The target is a DUF952 domain-containing protein: MSASEIYKIINKDEWAAAEAAGVFKGASIDLTDGYIHFSTPAQAPETAALHFTGQEGLLLVSVSTDALGDALKWEASRGGDLFPHLYAPLEMSHVTRVDDLPVGTDGKHLFPAHVAAVGESS

The starting binder is a nanobody, numbered sequentially along its chain rather than by an antibody scheme: QVQLVESGGGLVQAGGSLRLSCAASGYTDSILSIGWFRQAPGKEREGVAAMMTIGDVTLYADSVKGRFTISRDKGKNTVYLQMDSLKPEDTATYYCAAKAEIGGVVQEWQWGQGTQVTVSS

This is the structural model for those sequences.
């Protein structure tokens, strides 16, 4: 079993639109792959480094995997590791918390401490 | 595997409309995502519109929002792309694609053979 909490890194404006609509239907990259991309606690820093380096205005959206049911699939992706992919919309009621994901002075994002604590369970 | 057959492409003047159709067969009850991609010569294939079948949720590329509409014919396993206000930059081969879950495993995109859309100015 991978993680009990998973994360979406997303632009503040895009997330605000999802909050207003009551549902997040996916970002541009999610269109290409046909599902909503998430990361585990262990994966999230690498995801930020590979795809979001230096970008400001980001949020870290936390979701409990229990809330997502069978639409959440664990599929092999970069490096052969399993990544959580959601083949359904993300309802606002499934979101457990939202944190700022600020850029540090080296261009890397500063993750909230709770992500490291969750990531220690394997 | 899912089999996909596109139709409806053609030559149209800028500002015109076309409706593409994609008939799906095989594993159709297992399709989780279905949509349209396009590829112009010398360019990479890009997503245009997609639908996740759980929740009937639609996504669009920014370049087509407000002009293109993806829809599904209930019961006929046919997906449509209504393309309005067409521009020359919409010229491309359009491909239908689907992801189905077979044997508990979601398959990679399965592609149709494509249909040409050419928009003249």
């Amino acid at each position: 079993m991978s993680a009990s909490e998973i994360y979406k890194i997303i632009n503040k404006d895009e997330w605000a639109a999802a909050e207003a609509a009551g549902v997040f239907k996916g970002a541009s990259i999610d269109l290409t792959d046909g599902y909503i991309h998430f990361s585990t606690p262990a994966q999230a820093p690498e995801t930020a480094a590979l795809h979001f380096t230096g970008q400001e205005g980001l949020l870290l959206v936390s979701v409990s995997t229990d809330a997502l049911g069978d639409a959440l699939k664990w599929e092999a992706s970069r490096g052969g590791d399993l990544f959580p992919h959601l083949y359904a919309p993300l309802e606002m009621s499934h979101v457990t918390r939202v944190d700022d994901l600020p850029v540090g002075t080296d261009g890397k994002h500063l993750f909230p401490a709770h992500v490291a604590a969750v990531g220690e369970s394997s | 595997q899912v089999q996909l057959v596109e139709s409806g492409g053609g030559l149209v003047q800028a500002g015109g409309s076309l409706r593409l159709s994609c008939a799906a067969s095989g594993y159709t009850d297992s399709i989780l995502s279905i949509g349209w991609f396009r590829q112009a010569p010398g360019k990479e294939r890009e997503g245009v519109a997609a639908m996740m079948t759980i929740g009937d949720v639609t996504l669009y590329a920014d370049s087509v929002k407000g002009r293109f509409t993806i829809s599904r014919d209930k019961g006929k396993n046919t997906v449509y792309l209504q393309m309005d206000s067409l521009k020359p930059e919409d010229t491309a081969t359009y491909y239908c694609a689907a992801k189905a879950e077979i044997g508990g495993v979601v398959q990679e995109w399965q592609w149709g053979q494509g249909t040409q859309v050419t928009v003249s100015s």

The structures and binding effects described here may be plausible, but all are predictions and none has been measured.

## L32V/L59F

Our first mutant, L32V/L59F, ranks lower than the starting design. In the binder's CDR1, valine touches target Y87 just as leucine does. In CDR2, phenylalanine keeps the contacts with target K25, G26 and L31 and also reaches D30. With no partner lost, the contacts do not explain the drop, and we keep the starting design as the current lead.

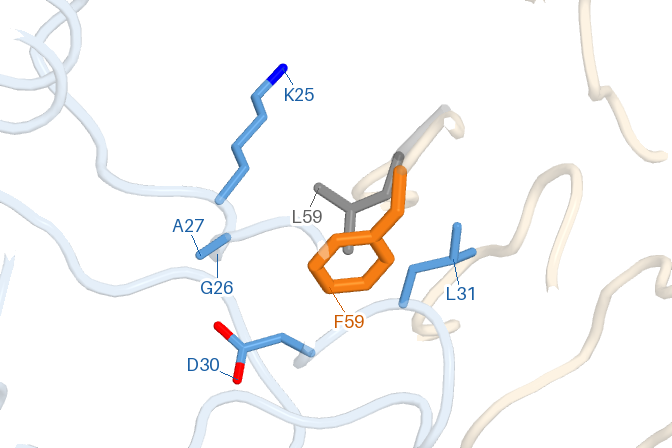
L59F beside target K25, G26, D30 and L31, with the old side chain gray, the new one orange and target residues blue. Throughout, dashed lines are the polar contacts of just the one model drawn; a bond that most other predictions lack is treated as absent in the text.

## M52L/V106I

For M52L/V106I, the predicted effect is negative. Leucine at CDR2 position 52 lies against target Y87 and A88, as methionine does. Isoleucine at CDR3 position 106 keeps target K73 and Y87 and extends to E75. Both substitutions preserve hydrophobic character, so the cost may lie in shape, though we cannot say at which position.

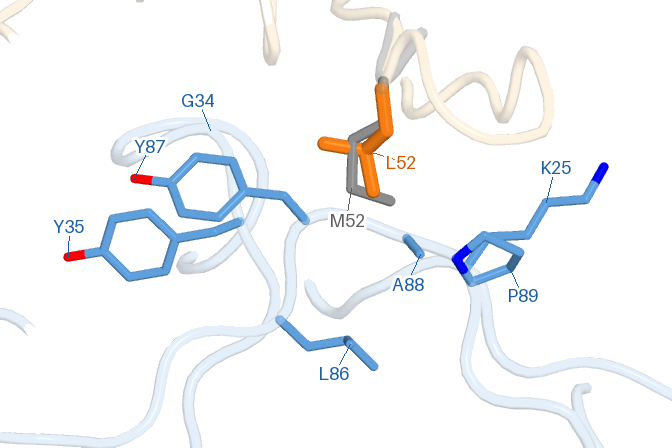
M52L among target Y35, Y87, A88 and P89.

## S33T/T58A

S33T/T58A ranks higher and becomes the current lead. Like serine, threonine in CDR1 rests against target G34 and hydrogen-bonds to its backbone. CDR2 position 58 only grazes target K25, before and after. Nearby, binder M52 trades target Y87 for Y35. Threonine's extra methyl group might snug up the fit while preserving the hydroxyl, but either substitution could be responsible.

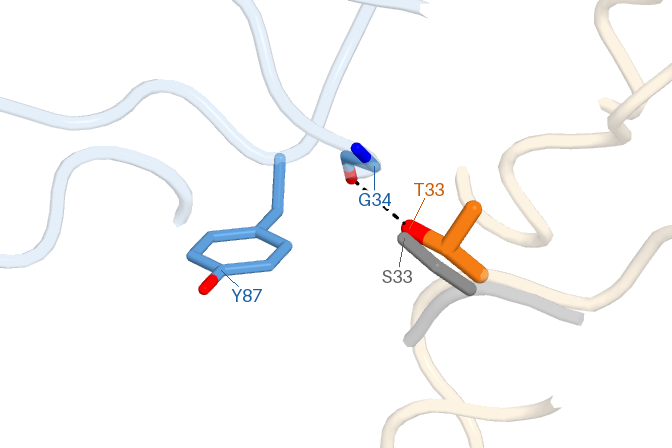
S33T with target G34 and Y87.

## L32D/W109H

With L32D/W109H, the design ranks lower than the current lead. Aspartate still meets target Y87, but puts a charge against an aromatic ring. In CDR3, binder W109 hydrogen-bonds to the backbone of target T32 and covers D33 and G34, whereas the smaller histidine retains only D33. Binder K99 gains a contact with target Y87, which apparently does not make up for these changes.

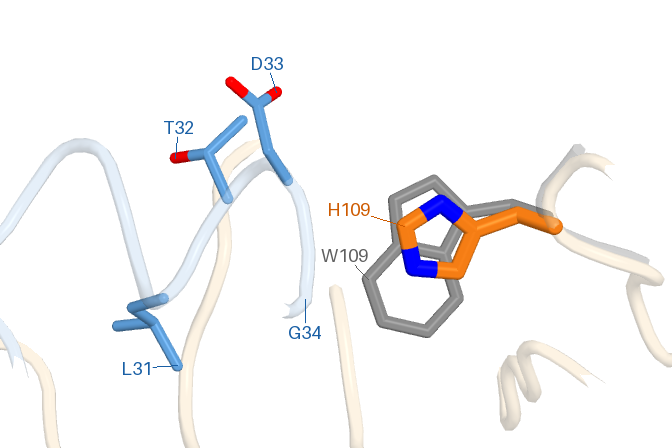
W109H next to target T32, D33 and G34.

## K99R/E101Q

Two CDR3 substitutions, K99R/E101Q, leave the ranking about the same. Arginine preserves lysine's hydrogen bond to the backbone of target D33 and adds contact with Y35. Glutamine turns glutamate's salt bridge with target K73 into a hydrogen bond. Both changes may be mild, or a gain may cancel a loss. The current lead stays.

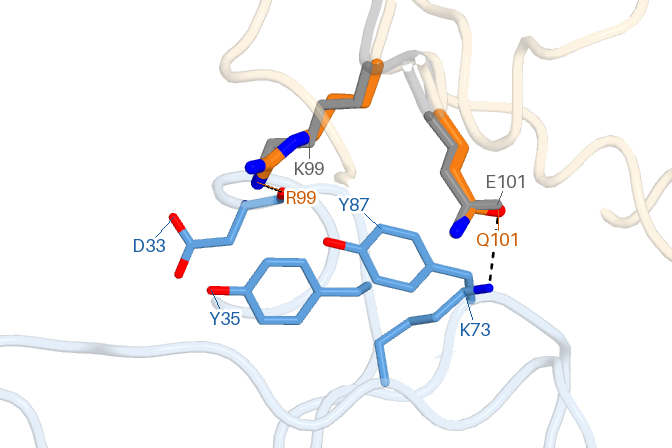
K99R/E101Q with target D33, Y35, K73 and Y87.

## V106R/W109T

The predicted effect of V106R/W109T is strongly negative. Binder V106 touches target K73, E75 and Y87 in this model of the current lead. Arginine forms a salt bridge with E75 but leaves the other two. Threonine at 109 makes no lasting contact, giving up tryptophan's hold on target T32, D33 and G34, and binder M52 shifts from target Y35 back to Y87. A new salt bridge seems poor compensation for so much lost packing.

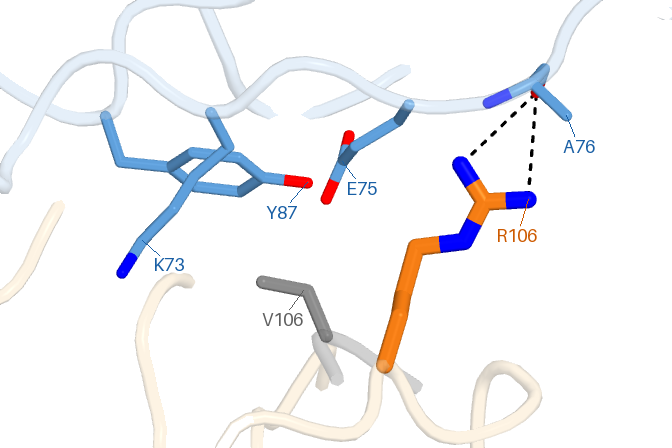
V106R near target K73, E75 and Y87.

## T33L/K99N

T33L/K99N ranks far lower. In the current lead, binder T33 and K99 hydrogen-bond to the target backbone at G34 and D33, respectively. Leucine has no hydroxyl and asparagine has much less reach than lysine, so both bonds could be at risk. That remains an inference, because this mutant cannot be placed reliably on the target.

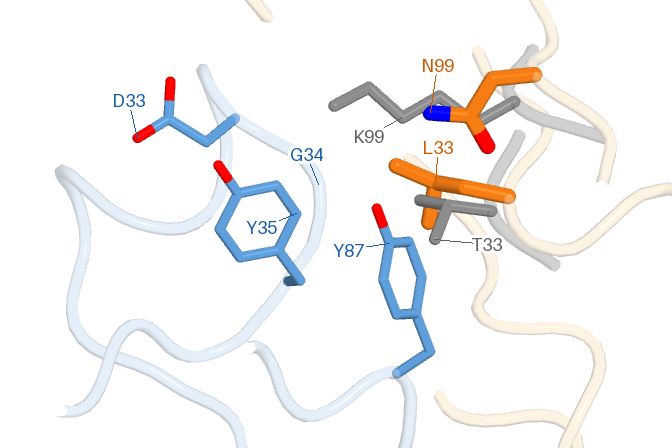
T33L/K99N with target D33, G34, Y35 and Y87.

## M52F/L59I

For the CDR2 pair M52F/L59I, the predicted effect is positive, and we carry both forward. Methionine at 52 touches target Y35, I36 and A88 here, and phenylalanine adds Y87 and P89. Isoleucine at 59 keeps leucine's partners, target K25, G26 and L31. A broad ring filling this largely hydrophobic patch is an appealing explanation, although the two substitutions are not tested separately.

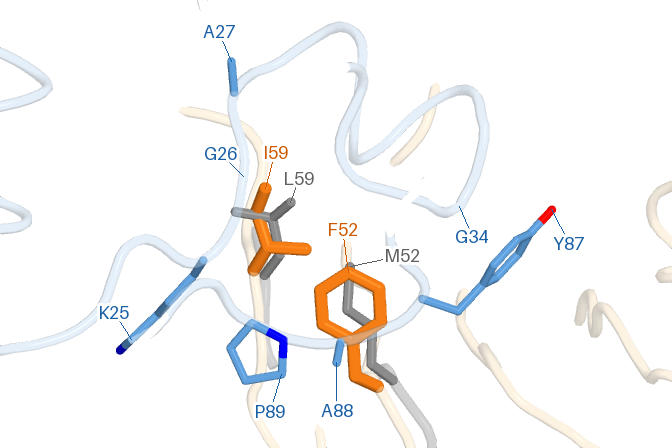
M52F/L59I amid target K25, G26, Y87, A88 and P89.

## L32P/V106T

L32P/V106T ranks lower than the current lead. Proline maintains contact with target Y87 but constrains the CDR1 backbone. Threonine, a polar counterpart of valine, keeps target Y87 and loses K73. Binder I54 also slips away from target A88, so looser packing could account for the result.

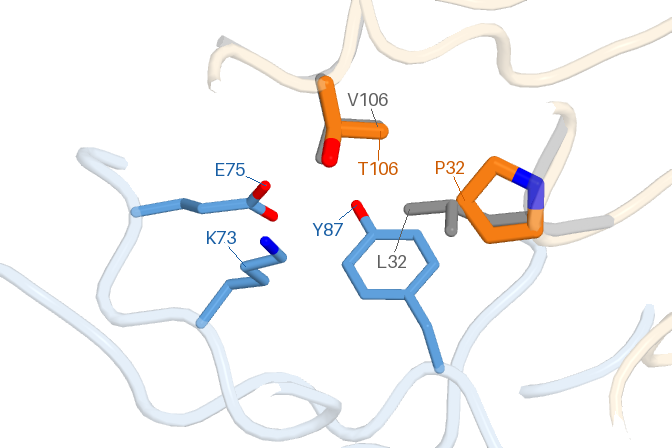
L32P/V106T beside target K73, E75 and Y87.

## F52W/V57T

The predicted effect of F52W/V57T is roughly neutral. Tryptophan retains all of phenylalanine's partners, adds target G34 and hydrogen-bonds to the backbone of K25. At CDR2 position 57, threonine sits against target K25 and P89, as valine does. There appears to be room for a larger ring at 52, but the pair brings no net gain and is not kept.

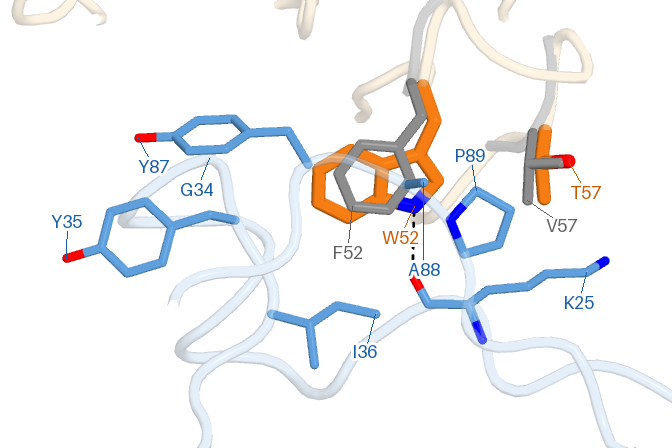
F52W/V57T with target K25, G34, Y35, Y87 and P89.

## T33R/V106A

Next comes T33R/V106A, which ranks far lower. Arginine still touches target G34, but its backbone hydrogen bond goes to D30 instead. Alanine remains against target K73 and Y87 with less surface to offer, and the backbone of binder G104 gains a hydrogen bond to K73. Losing the bond to G34, thinning the packing at 106, or both could explain the fall.

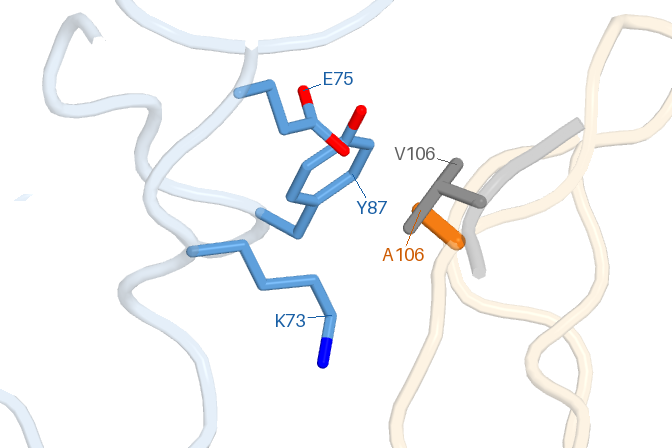
V106A facing target K73, E75 and Y87.

## E101R/W109R

E101R/W109R has a large negative predicted effect. Arginine at 101 finds a salt bridge with target D70, but replaces the attraction to K73 with a close approach of positive charges. Arginine at 109 hydrogen-bonds to the backbone of target T32 and D33, yet lacks tryptophan's packing against D33 and G34. Binder V106 picks up target E75. Repulsion and the missing ring plausibly outweigh these additions.

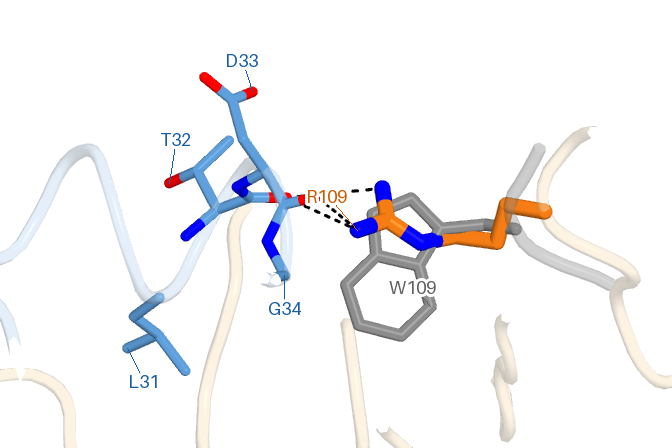
W109R alongside target T32, D33 and G34.

## V57Y/K99F

The mutant V57Y/K99F ranks far lower than the current lead. Tyrosine brings bulk to where valine meets target K25 and P89, and phenylalanine's side chain cannot supply lysine's hydrogen bond to the backbone of target D33. The modelled complex is too uncertain to show new contacts. This also happened with the mutant containing K99N, which casts suspicion on position 99 without proving the case.

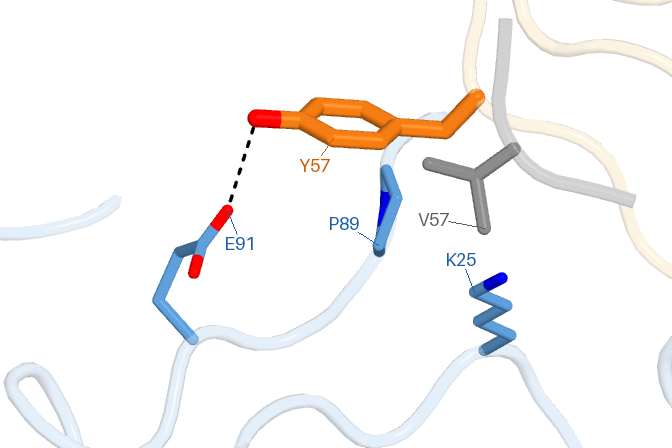
V57Y near target K25, P89 and E91.

## V57F

On its own, V57F has a negative predicted effect. Phenylalanine keeps target K25 and P89 and reaches V23, while binder V106 gains target E75. The added contacts do not explain the decline, but this time we can assign it to one substitution. Together with the tyrosine and threonine mutants, it suggests that position 57 suits a compact side chain.

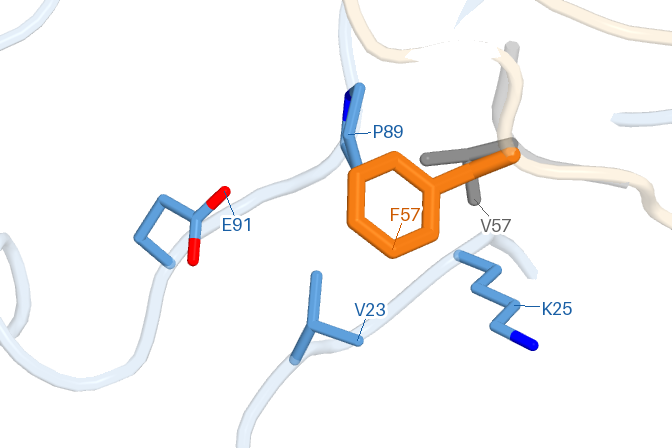
V57F against target V23, K25 and P89.

## I59N

The single substitution I59N ranks higher, giving us a new current lead. Isoleucine lies against target K25, G26 and L31. Asparagine keeps K25, lets go of L31 and hydrogen-bonds to the backbone of G26. Glycine has no side chain to shield its backbone, so a short amide may suit this loop better than a hydrophobic group does.

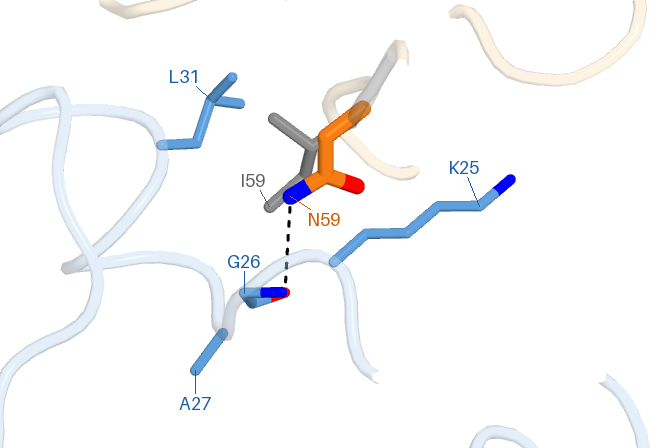
I59N with target K25, G26, A27 and L31.

## K99R/E101D

With K99R/E101D, the ranking is essentially unchanged. Arginine again keeps the hydrogen bond to the backbone of target D33 and adds Y35. Aspartate, though shorter than glutamate, preserves the salt bridge with target K73. These positions seem to tolerate close chemical relatives, and we stay with the current lead.

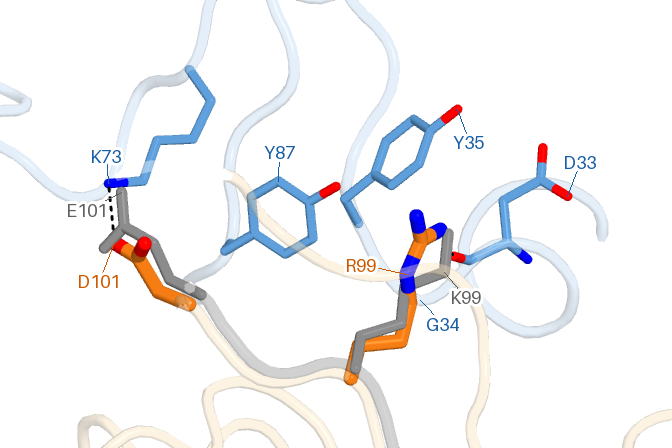
K99R/E101D beside target D33, Y35 and K73.

## L32M

For L32M, the predicted effect is about neutral. Methionine rests against target Y87 just as leucine does, and their similar size and hydrophobicity probably make them interchangeable here. Leucine stays.

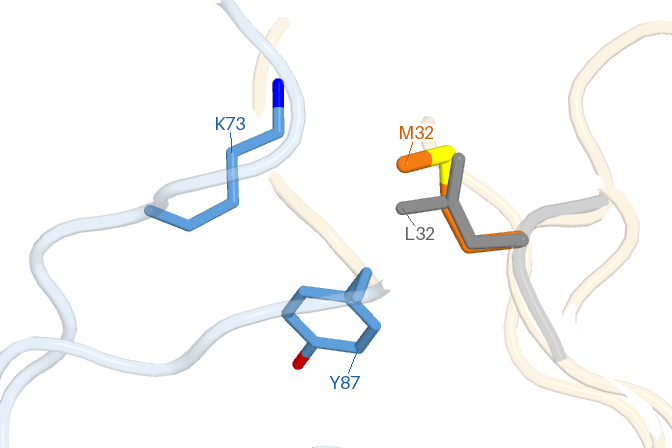
L32M with target K73 and Y87.

## L32Y/V106F

L32Y/V106F ranks lower than the current lead. Tyrosine keeps the contact with target Y87. Phenylalanine at 106 keeps target K73 but exchanges Y87 for E75, an acidic neighbor less suited to a nonpolar ring. The space around Y87 may favor aliphatic side chains at these positions, though we cannot separate the two effects.

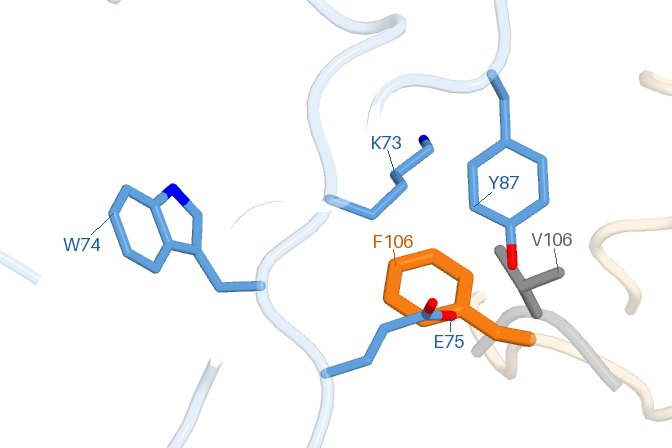
V106F near target K73, E75 and Y87.

## What the predictions favor

The best design overall carries S33T/M52F/T58A/L59N, with position 59 passing through isoleucine on the way. It ranks far higher than the starting design, and its interface is predicted with confidence.

Its sequence is: QVQLVESGGGLVQAGGSLRLSCAASGYTDSILTIGWFRQAPGKEREGVAAMFTIGDVANYADSVKGRFTISRDKGKNTVYLQMDSLKPEDTATYYCAAKAEIGGVVQEWQWGQGTQVTVSS

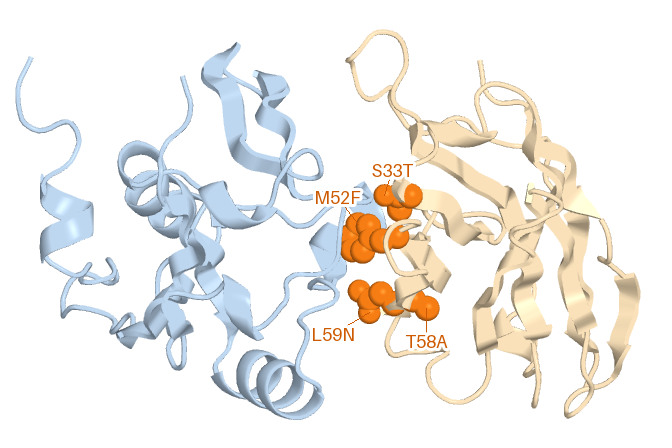
The whole final complex, with the target pale blue, the binder pale orange and side chains that differ from the start as orange spheres.

So what does this target want? The predictions favor hydrogen bonds to its exposed backbone: binder N59 to target G26, binder W109 to target T32, binder K99 to target D33, and binder T33 to target G34. That suggests a short amide at 59, a broad ring with a donor at 109, lysine or arginine at 99, and a small hydroxyl-bearing residue at 33.

They also favor well-fitted hydrophobic packing. An aromatic residue at binder position 52 spans target Y35, I36, Y87, A88 and P89. Around it, binder leucine or methionine at 32 and valine at 106 meet target Y87, and a compact residue at 57 meets target K25 and P89. Binder I54 against target A88 and framework F37 against target T32 complete the surface, though neither is varied. Opposite target K73, binder position 101 accepts an acid or glutamine, each alternative tested alongside K99R.

The changes to avoid are a ring at binder position 57 and, on the less certain evidence of paired substitutions, bulk at 33, a positive charge at 101, a short or nonpolar residue at 99, and replacement of V106 or W109. Extra contacts alone do not reliably improve predicted binding; the chemistry and shape have to suit the site.